# Tuning a minibinder against a Capnocytophaga transposase-like protein

The target was the transposase IS110-like N-terminal domain-containing protein from Capnocytophaga.

Target sequence: MSYVGVDISKDSFVVAFSSASKSKTITYQNDDKGIEKFINTLDKEQHHCVMEATGNYGVNLLYHLCEQEIKVSLINPKQSNFLSKMKLSTAKTDNKDARLLVEYGEKNES

Starting minibinder: MNLEYRLYKSKKGNQIQIAAFDGNNEVDVMYYDKEKKVLEAYKSSEKHAEELAKRLGVPVEILQ

All structures, and every verdict on whether binding rose, fell or held, were computed rather than measured.

## 1. Mutant L3I+R55L

In the L3I+R55L mutant, the predicted interaction with the target was greatly strengthened. In the binder's helix, Leu55 kept arginine's backbone hydrogen bond to target Gly55 and its packing against target Ala53 and Pro77, and added target Asn76. A compact nonpolar side chain may have suited this patch better than a long charged one, although its contribution was not isolated. Binder loop residue 3 lost a faint contact, while binder Leu7 gained packing against target Val72, and binder Ile16 against target Leu62. This mutant became the current lead.

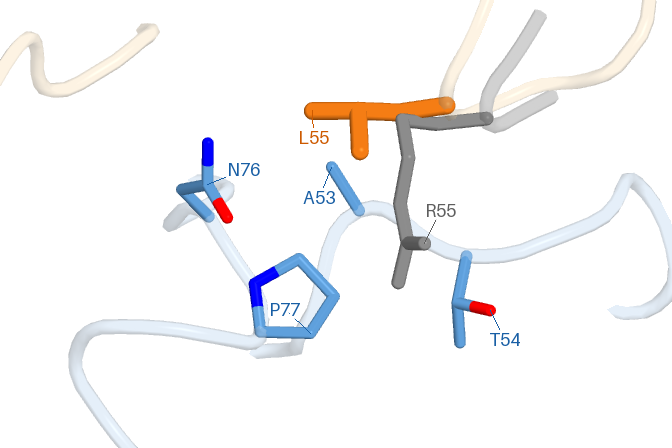
R55L near target Ala53, Thr54, Asn76 and Pro77, with the old side chain gray, the new one orange and target residues blue. Only one of the repeated predictions is pictured each time, with dashes for its possible hydrogen bonds; only those that persist from model to model count as bonds in the text.

## 2. Mutant Q17E+E35K+K47E

The Q17E+E35K+K47E mutant was predicted to bind better than the current lead, and replaced it. These positions, in the binder's second strand, a loop and the helix, made no lasting target contact before or after. A hydrogen bond to target Tyr63 passed from the backbone of binder Gly13 to that of Asn14, and binder Lys34 gained packing against target Asn60. Any benefit was presumably indirect.

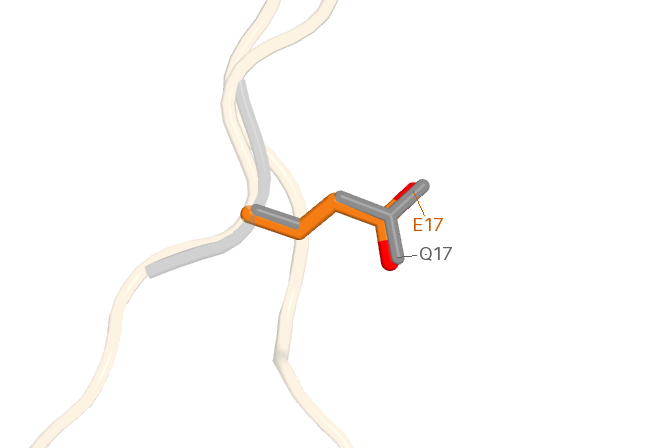
Q17E, with no target residue close enough to draw.

## 3. Mutant R6Q+L56T

R6Q+L56T probably impaired binding severely, according to the prediction. Position 6, in the binder's first strand, only grazed the target either way. At the helix end, binder Leu56 had rested against target Ala53, which the shorter, more polar threonine hardly reached. Binder Tyr5 also lost its packing against target Leu74. Reduced nonpolar contact was a plausible cause.

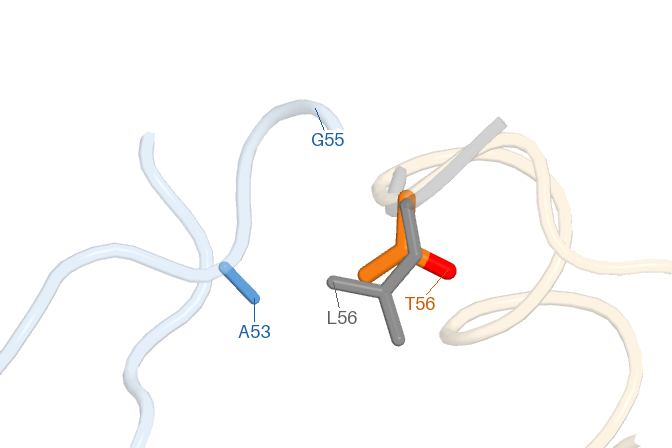
L56T beside target Ala53 and Gly55.

## 4. Mutant E4Y+L7M+L55F

The computed affinity conferred by E4Y+L7M+L55F trailed far behind that of the current lead, and the binder shifted on the target. In its first strand, Tyr4 traded glutamate's hydrogen bond to target Ser73 for packing against target Glu109. Binder Met7 kept the backbone bond to target Val72 but packed against target Cys66 instead of Leu62 and Val72. Binder Phe55 reached target Leu74 but lost the backbone bond to target Gly55. The new shapes may have fitted poorly together.

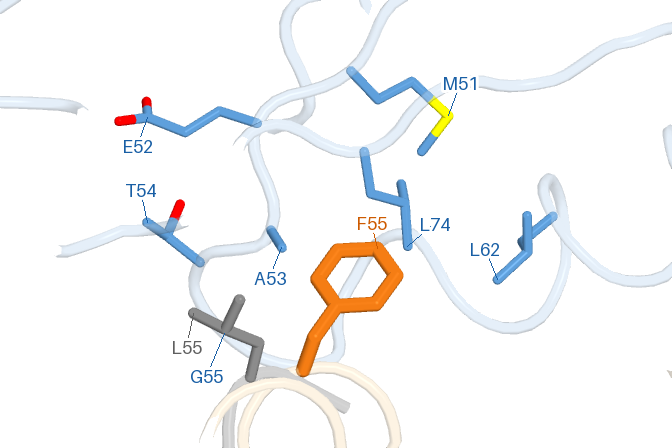
L55F near target Ala53, Gly55 and Leu74, with the old binder laid onto the new pose.

## 5. Mutant M1L+Y8W

For the M1L+Y8W mutant, predicted affinity fell sharply relative to the current lead. At the binder's N-terminus, Leu1 gained a backbone hydrogen bond to target Gln79, while first-strand Trp8, like the tyrosine before it, merely brushed target Cys66. Elsewhere, binder Tyr5, Asn14 and Ile16 lost contacts. The new bond apparently could not compensate, though the source of the disturbance was unclear.

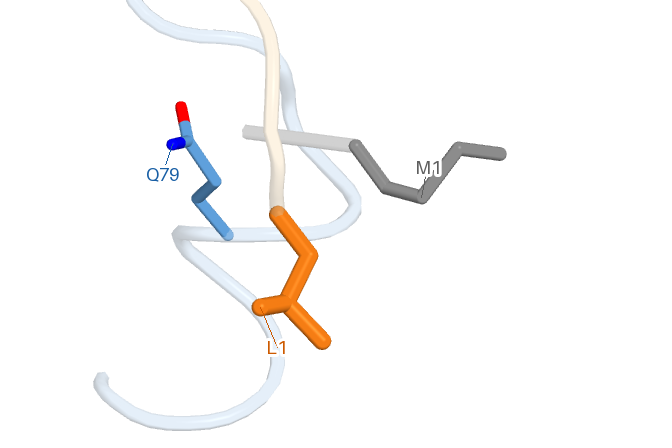
M1L beside target Gln79, with the old binder laid onto the new pose.

## 6. Mutant R6Q+Q15I

In the R6Q+Q15I mutant, the modelled interaction was greatly weakened. Binder Gln6 remained marginal to the interface, and second-strand Ile15 lost glutamine's faint touch on target Tyr63. Nearby, binder Asn14 lost its bond to that tyrosine, and binder Ile16 left target Leu62. The replaced residues' own contacts did not explain so large a drop.

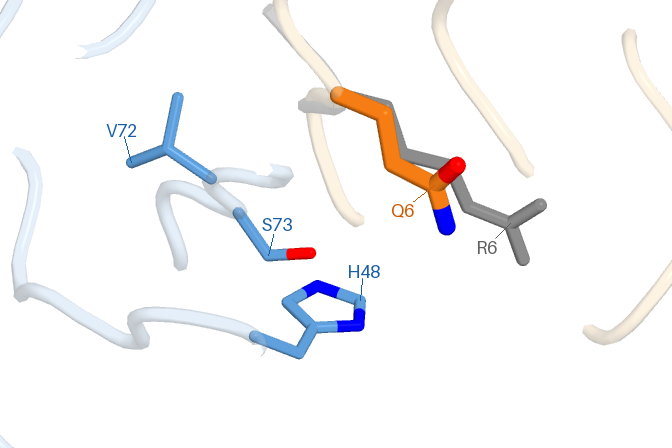
R6Q near target His48, Val72 and Ser73.

## 7. Mutant E51Y+L52N

The E51Y+L52N mutant was expected to bind much worse than the current lead. In the binder's helix, Tyr51 hydrogen-bonded to and packed against target Asn76, which glutamate had only skimmed. Binder Asn52 lost leucine's light touch on target Ala53. Leucine favors helices and asparagine does not, so a less stable helix may have outweighed the added contact.

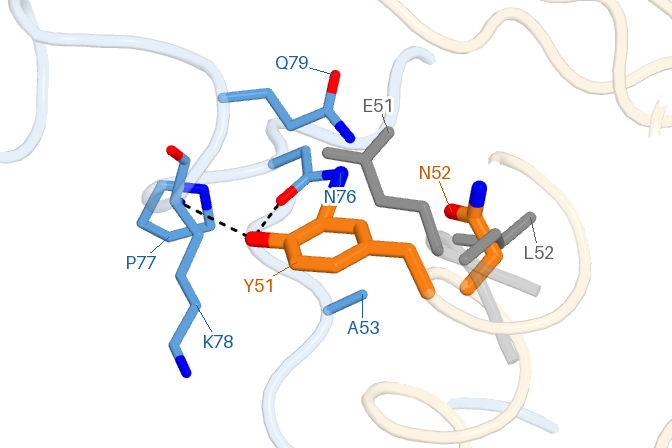
E51Y+L52N near target Ala53, Asn76, Pro77 and Gln79.

## 8. Mutant N14E+E51H

N14E+E51H was predicted to impair binding heavily. Binder Glu14, in a loop, lost asparagine's backbone hydrogen bond to target Tyr63, and binder His51 did no more than glutamate at target Asn76. Binder Tyr5, Leu7 and Ile16 each gave up some nonpolar packing, suggesting a looser fit along the strands.

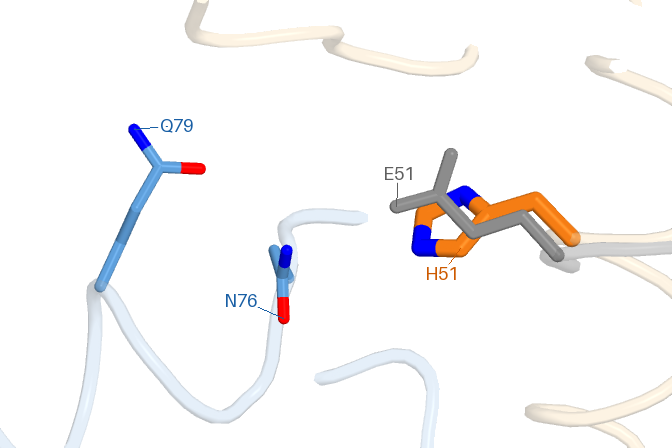
E51H near target Asn76 and Gln79.

## 9. Mutant R6Y+K34Q

The predicted affinity conferred by R6Y+K34Q roughly equaled that of the current lead, which was retained. Binder Tyr6 packed against target Ser73, while binder Glu4 left that serine and hydrogen-bonded to target Tyr104. In a binder loop, Gln34 kept lysine's contact with target Tyr63 but not those with Val59 and Asn60. Gains and losses may have balanced.

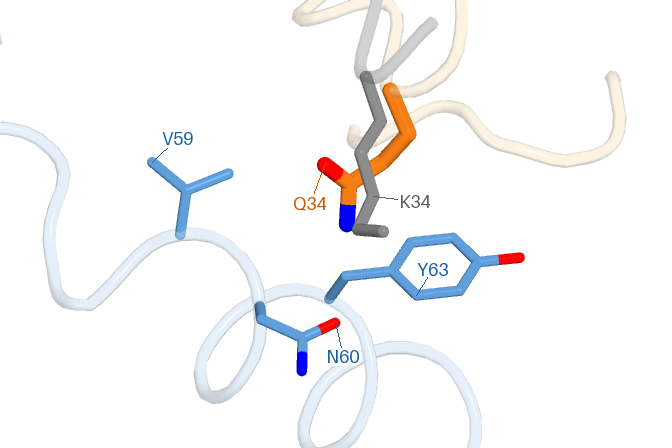
K34Q near target Val59, Asn60 and Tyr63.

## 10. Mutant N24E+L56T

For the N24E+L56T mutant, computed affinity fell steeply. Binder loop residue Glu24 packed against target Ser110, which asparagine had scarcely met, and this time binder Thr56 still packed against target Ala53. However, binder Asn14 lost its bond to target Tyr63, and binder Lys34 left target Asn60. Threonine at 56 again accompanied a large loss, which the local contacts did not explain.

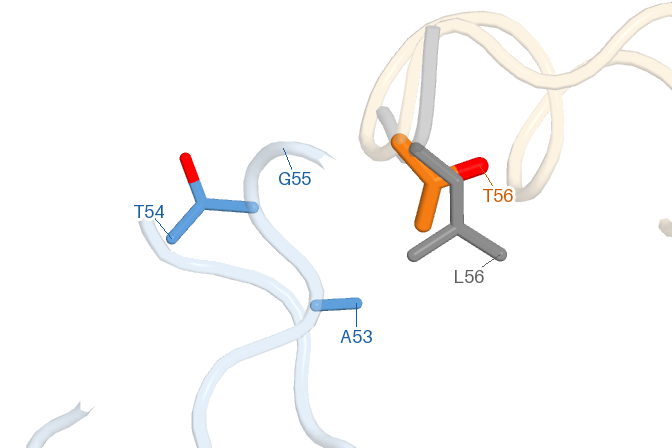
L56T near target Ala53, Thr54 and Gly55.

## 11. Mutant E4K+L56E

In the E4K+L56E mutant, the predicted interaction was much weakened, and the binder adopted a different pose. Its Lys4 lost glutamate's hold on target Ser73, and its Glu56 lost leucine's packing against target Ala53. Neither found another steady partner. Reversing one charge and placing another at a nonpolar contact could each have unsettled the interface.

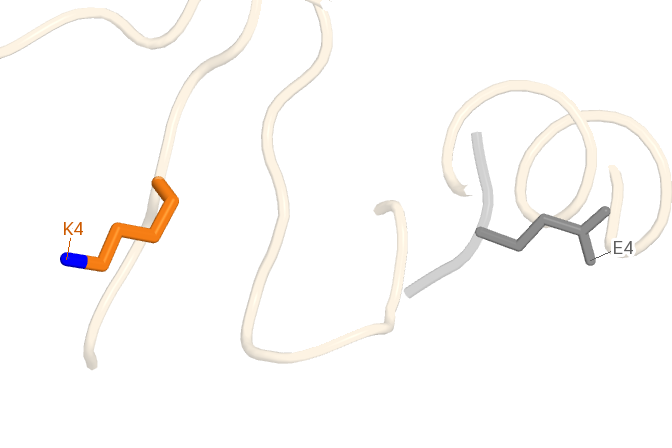
E4K, with the old binder laid onto the new pose and no target residue close enough to draw.

## 12. Mutant L7V+I16R

The L7V+I16R mutant bound far worse than the current lead in the prediction. Binder Val7 kept its backbone bond to target Val72 but exchanged packing against that residue for target Cys66. In the binder's second strand, Arg16 formed a salt bridge with target Glu67 and packed against target Tyr63 and Cys66, but lost isoleucine's contact with Leu62. An exposed salt bridge was perhaps a poor trade for close nonpolar packing.

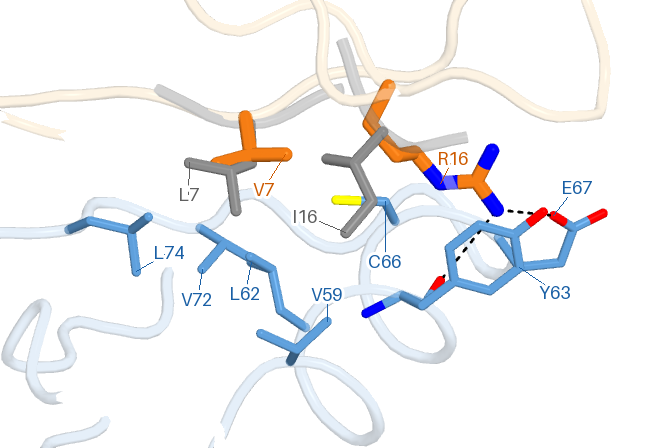
L7V+I16R among target Leu62, Tyr63, Cys66, Glu67, Val72 and Leu74.

## 13. Mutant Y5W+L56H

Y5W+L56H probably impaired binding greatly, as modelled. In the binder's first strand, Trp5 kept tyrosine's backbone bond and packing with target Leu74. Binder His56 still packed against target Ala53 and added a hydrogen bond to the backbone of target Gly55. The only packing lost was between binder Lys34 and target Asn60, so the contacts left the drop largely unexplained.

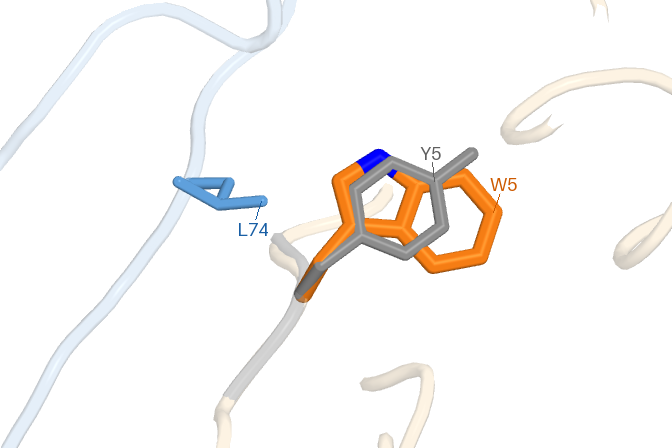
Y5W beside target Leu74.

## 14. Mutant M1Y+L7R

The predicted affinity conferred by M1Y+L7R trailed that of the current lead by a wide margin, and the binder could not be placed reliably. Its Met1 had only grazed target Gln79, whereas its Leu7 had nestled among target Leu62, Val72 and Leu74. Forcing a charge into that hydrophobic patch was the likelier problem, although the new contacts were unknown.

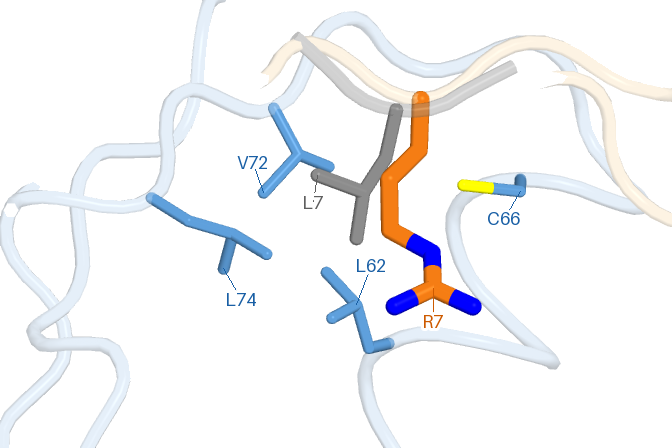
L7R near target Leu62, Cys66, Val72 and Leu74.

## 15. Mutant A19R+D28G

For the A19R+D28G mutant, predicted affinity rose, making it the current lead. Neither position, in the binder's second and third strands, held a steady target contact before or after. Binder Leu56 gained packing against target Gly55. The replacements may have acted through the binder's fold or overall charge, but the contacts did not show how.

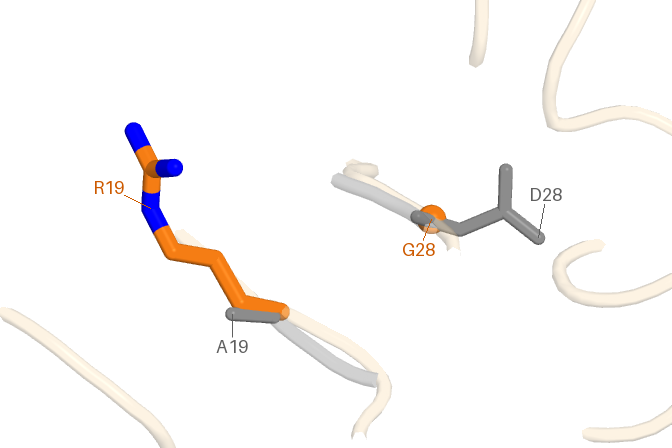
A19R+D28G, with no target residue close enough to draw.

## 16. Mutant K9S+L55I+L56G

In the K9S+L55I+L56G mutant, the computed interaction was greatly weakened. Binder loop residue Ser9 packed against target Cys66, where lysine had lain against the oppositely charged Glu67. Binder Ile55 kept leucine's contacts and added target Pro77. Binder Gly56, lacking a side chain, lost leucine's packing against target Ala53 and Gly55, along with the backbone bond to target Asn56. Losing this anchor plausibly contributed.

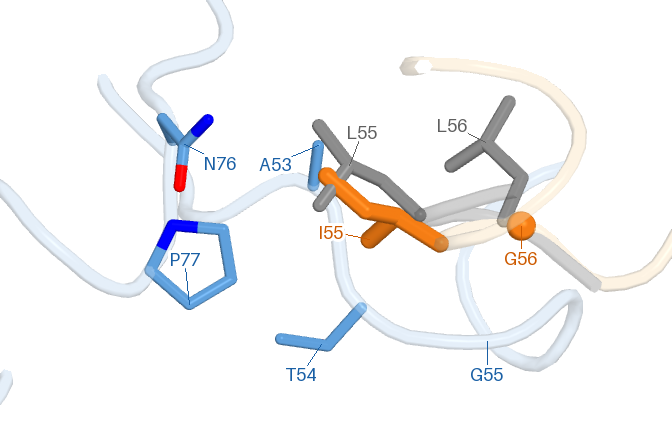
L55I+L56G near target Ala53, Gly55, Asn76 and Pro77.

## What the predictions favor for this target

The best design carried L3I+Q17E+A19R+D28G+E35K+K47E+R55L, accumulated from mutants 1, 2 and 15, and was predicted to bind far better than the starting minibinder, with a confidently modelled interface.

Final sequence: MNIEYRLYKSKKGNQIEIRAFDGNNEVGVMYYDKKKKVLEAYKSSEEHAEELAKLLGVPVEILQ

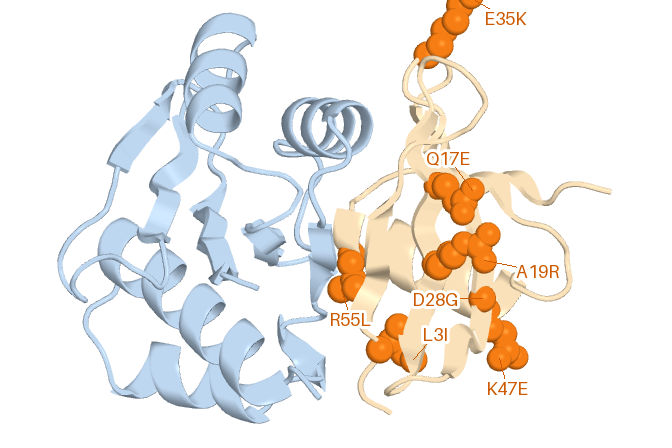
The final complex, with the target pale blue, the binder pale orange and side chains that differ from the start as orange spheres.

The predictions favored a binder strand paired with the target's strand, through backbone hydrogen bonds from binder Tyr5 and Leu7 to target Leu74 and Val72. Medium-sized aliphatic side chains, binder Leu7 and Ile16, covered the hydrophobic surface of target Leu62, Tyr63, Val72 and Leu74. Binder Tyr32 and Lys34 extended the packing to target Val59 and Tyr63.

They also favored leucines at binder positions 55 and 56, against the target loop from Ala53 to Asn56. Every mutant that replaced Leu56 was predicted to be far worse, although each carried other replacements too. Around the rim, polar binder residues met polar partners on the target: Glu4 with Ser73, Lys9 with Glu67, the Asn14 backbone with Tyr63, and Glu51 with Asn76 and Gln79.

With no replacement tested alone, these preferences remained inferences. The predictions argued against charge at binder positions 7, 16 and 56, against reshaping the leucines at 7, 55 and 56, and against trading nonpolar packing for an extra hydrogen bond or salt bridge. Binder positions away from the interface appeared to offer more room for change.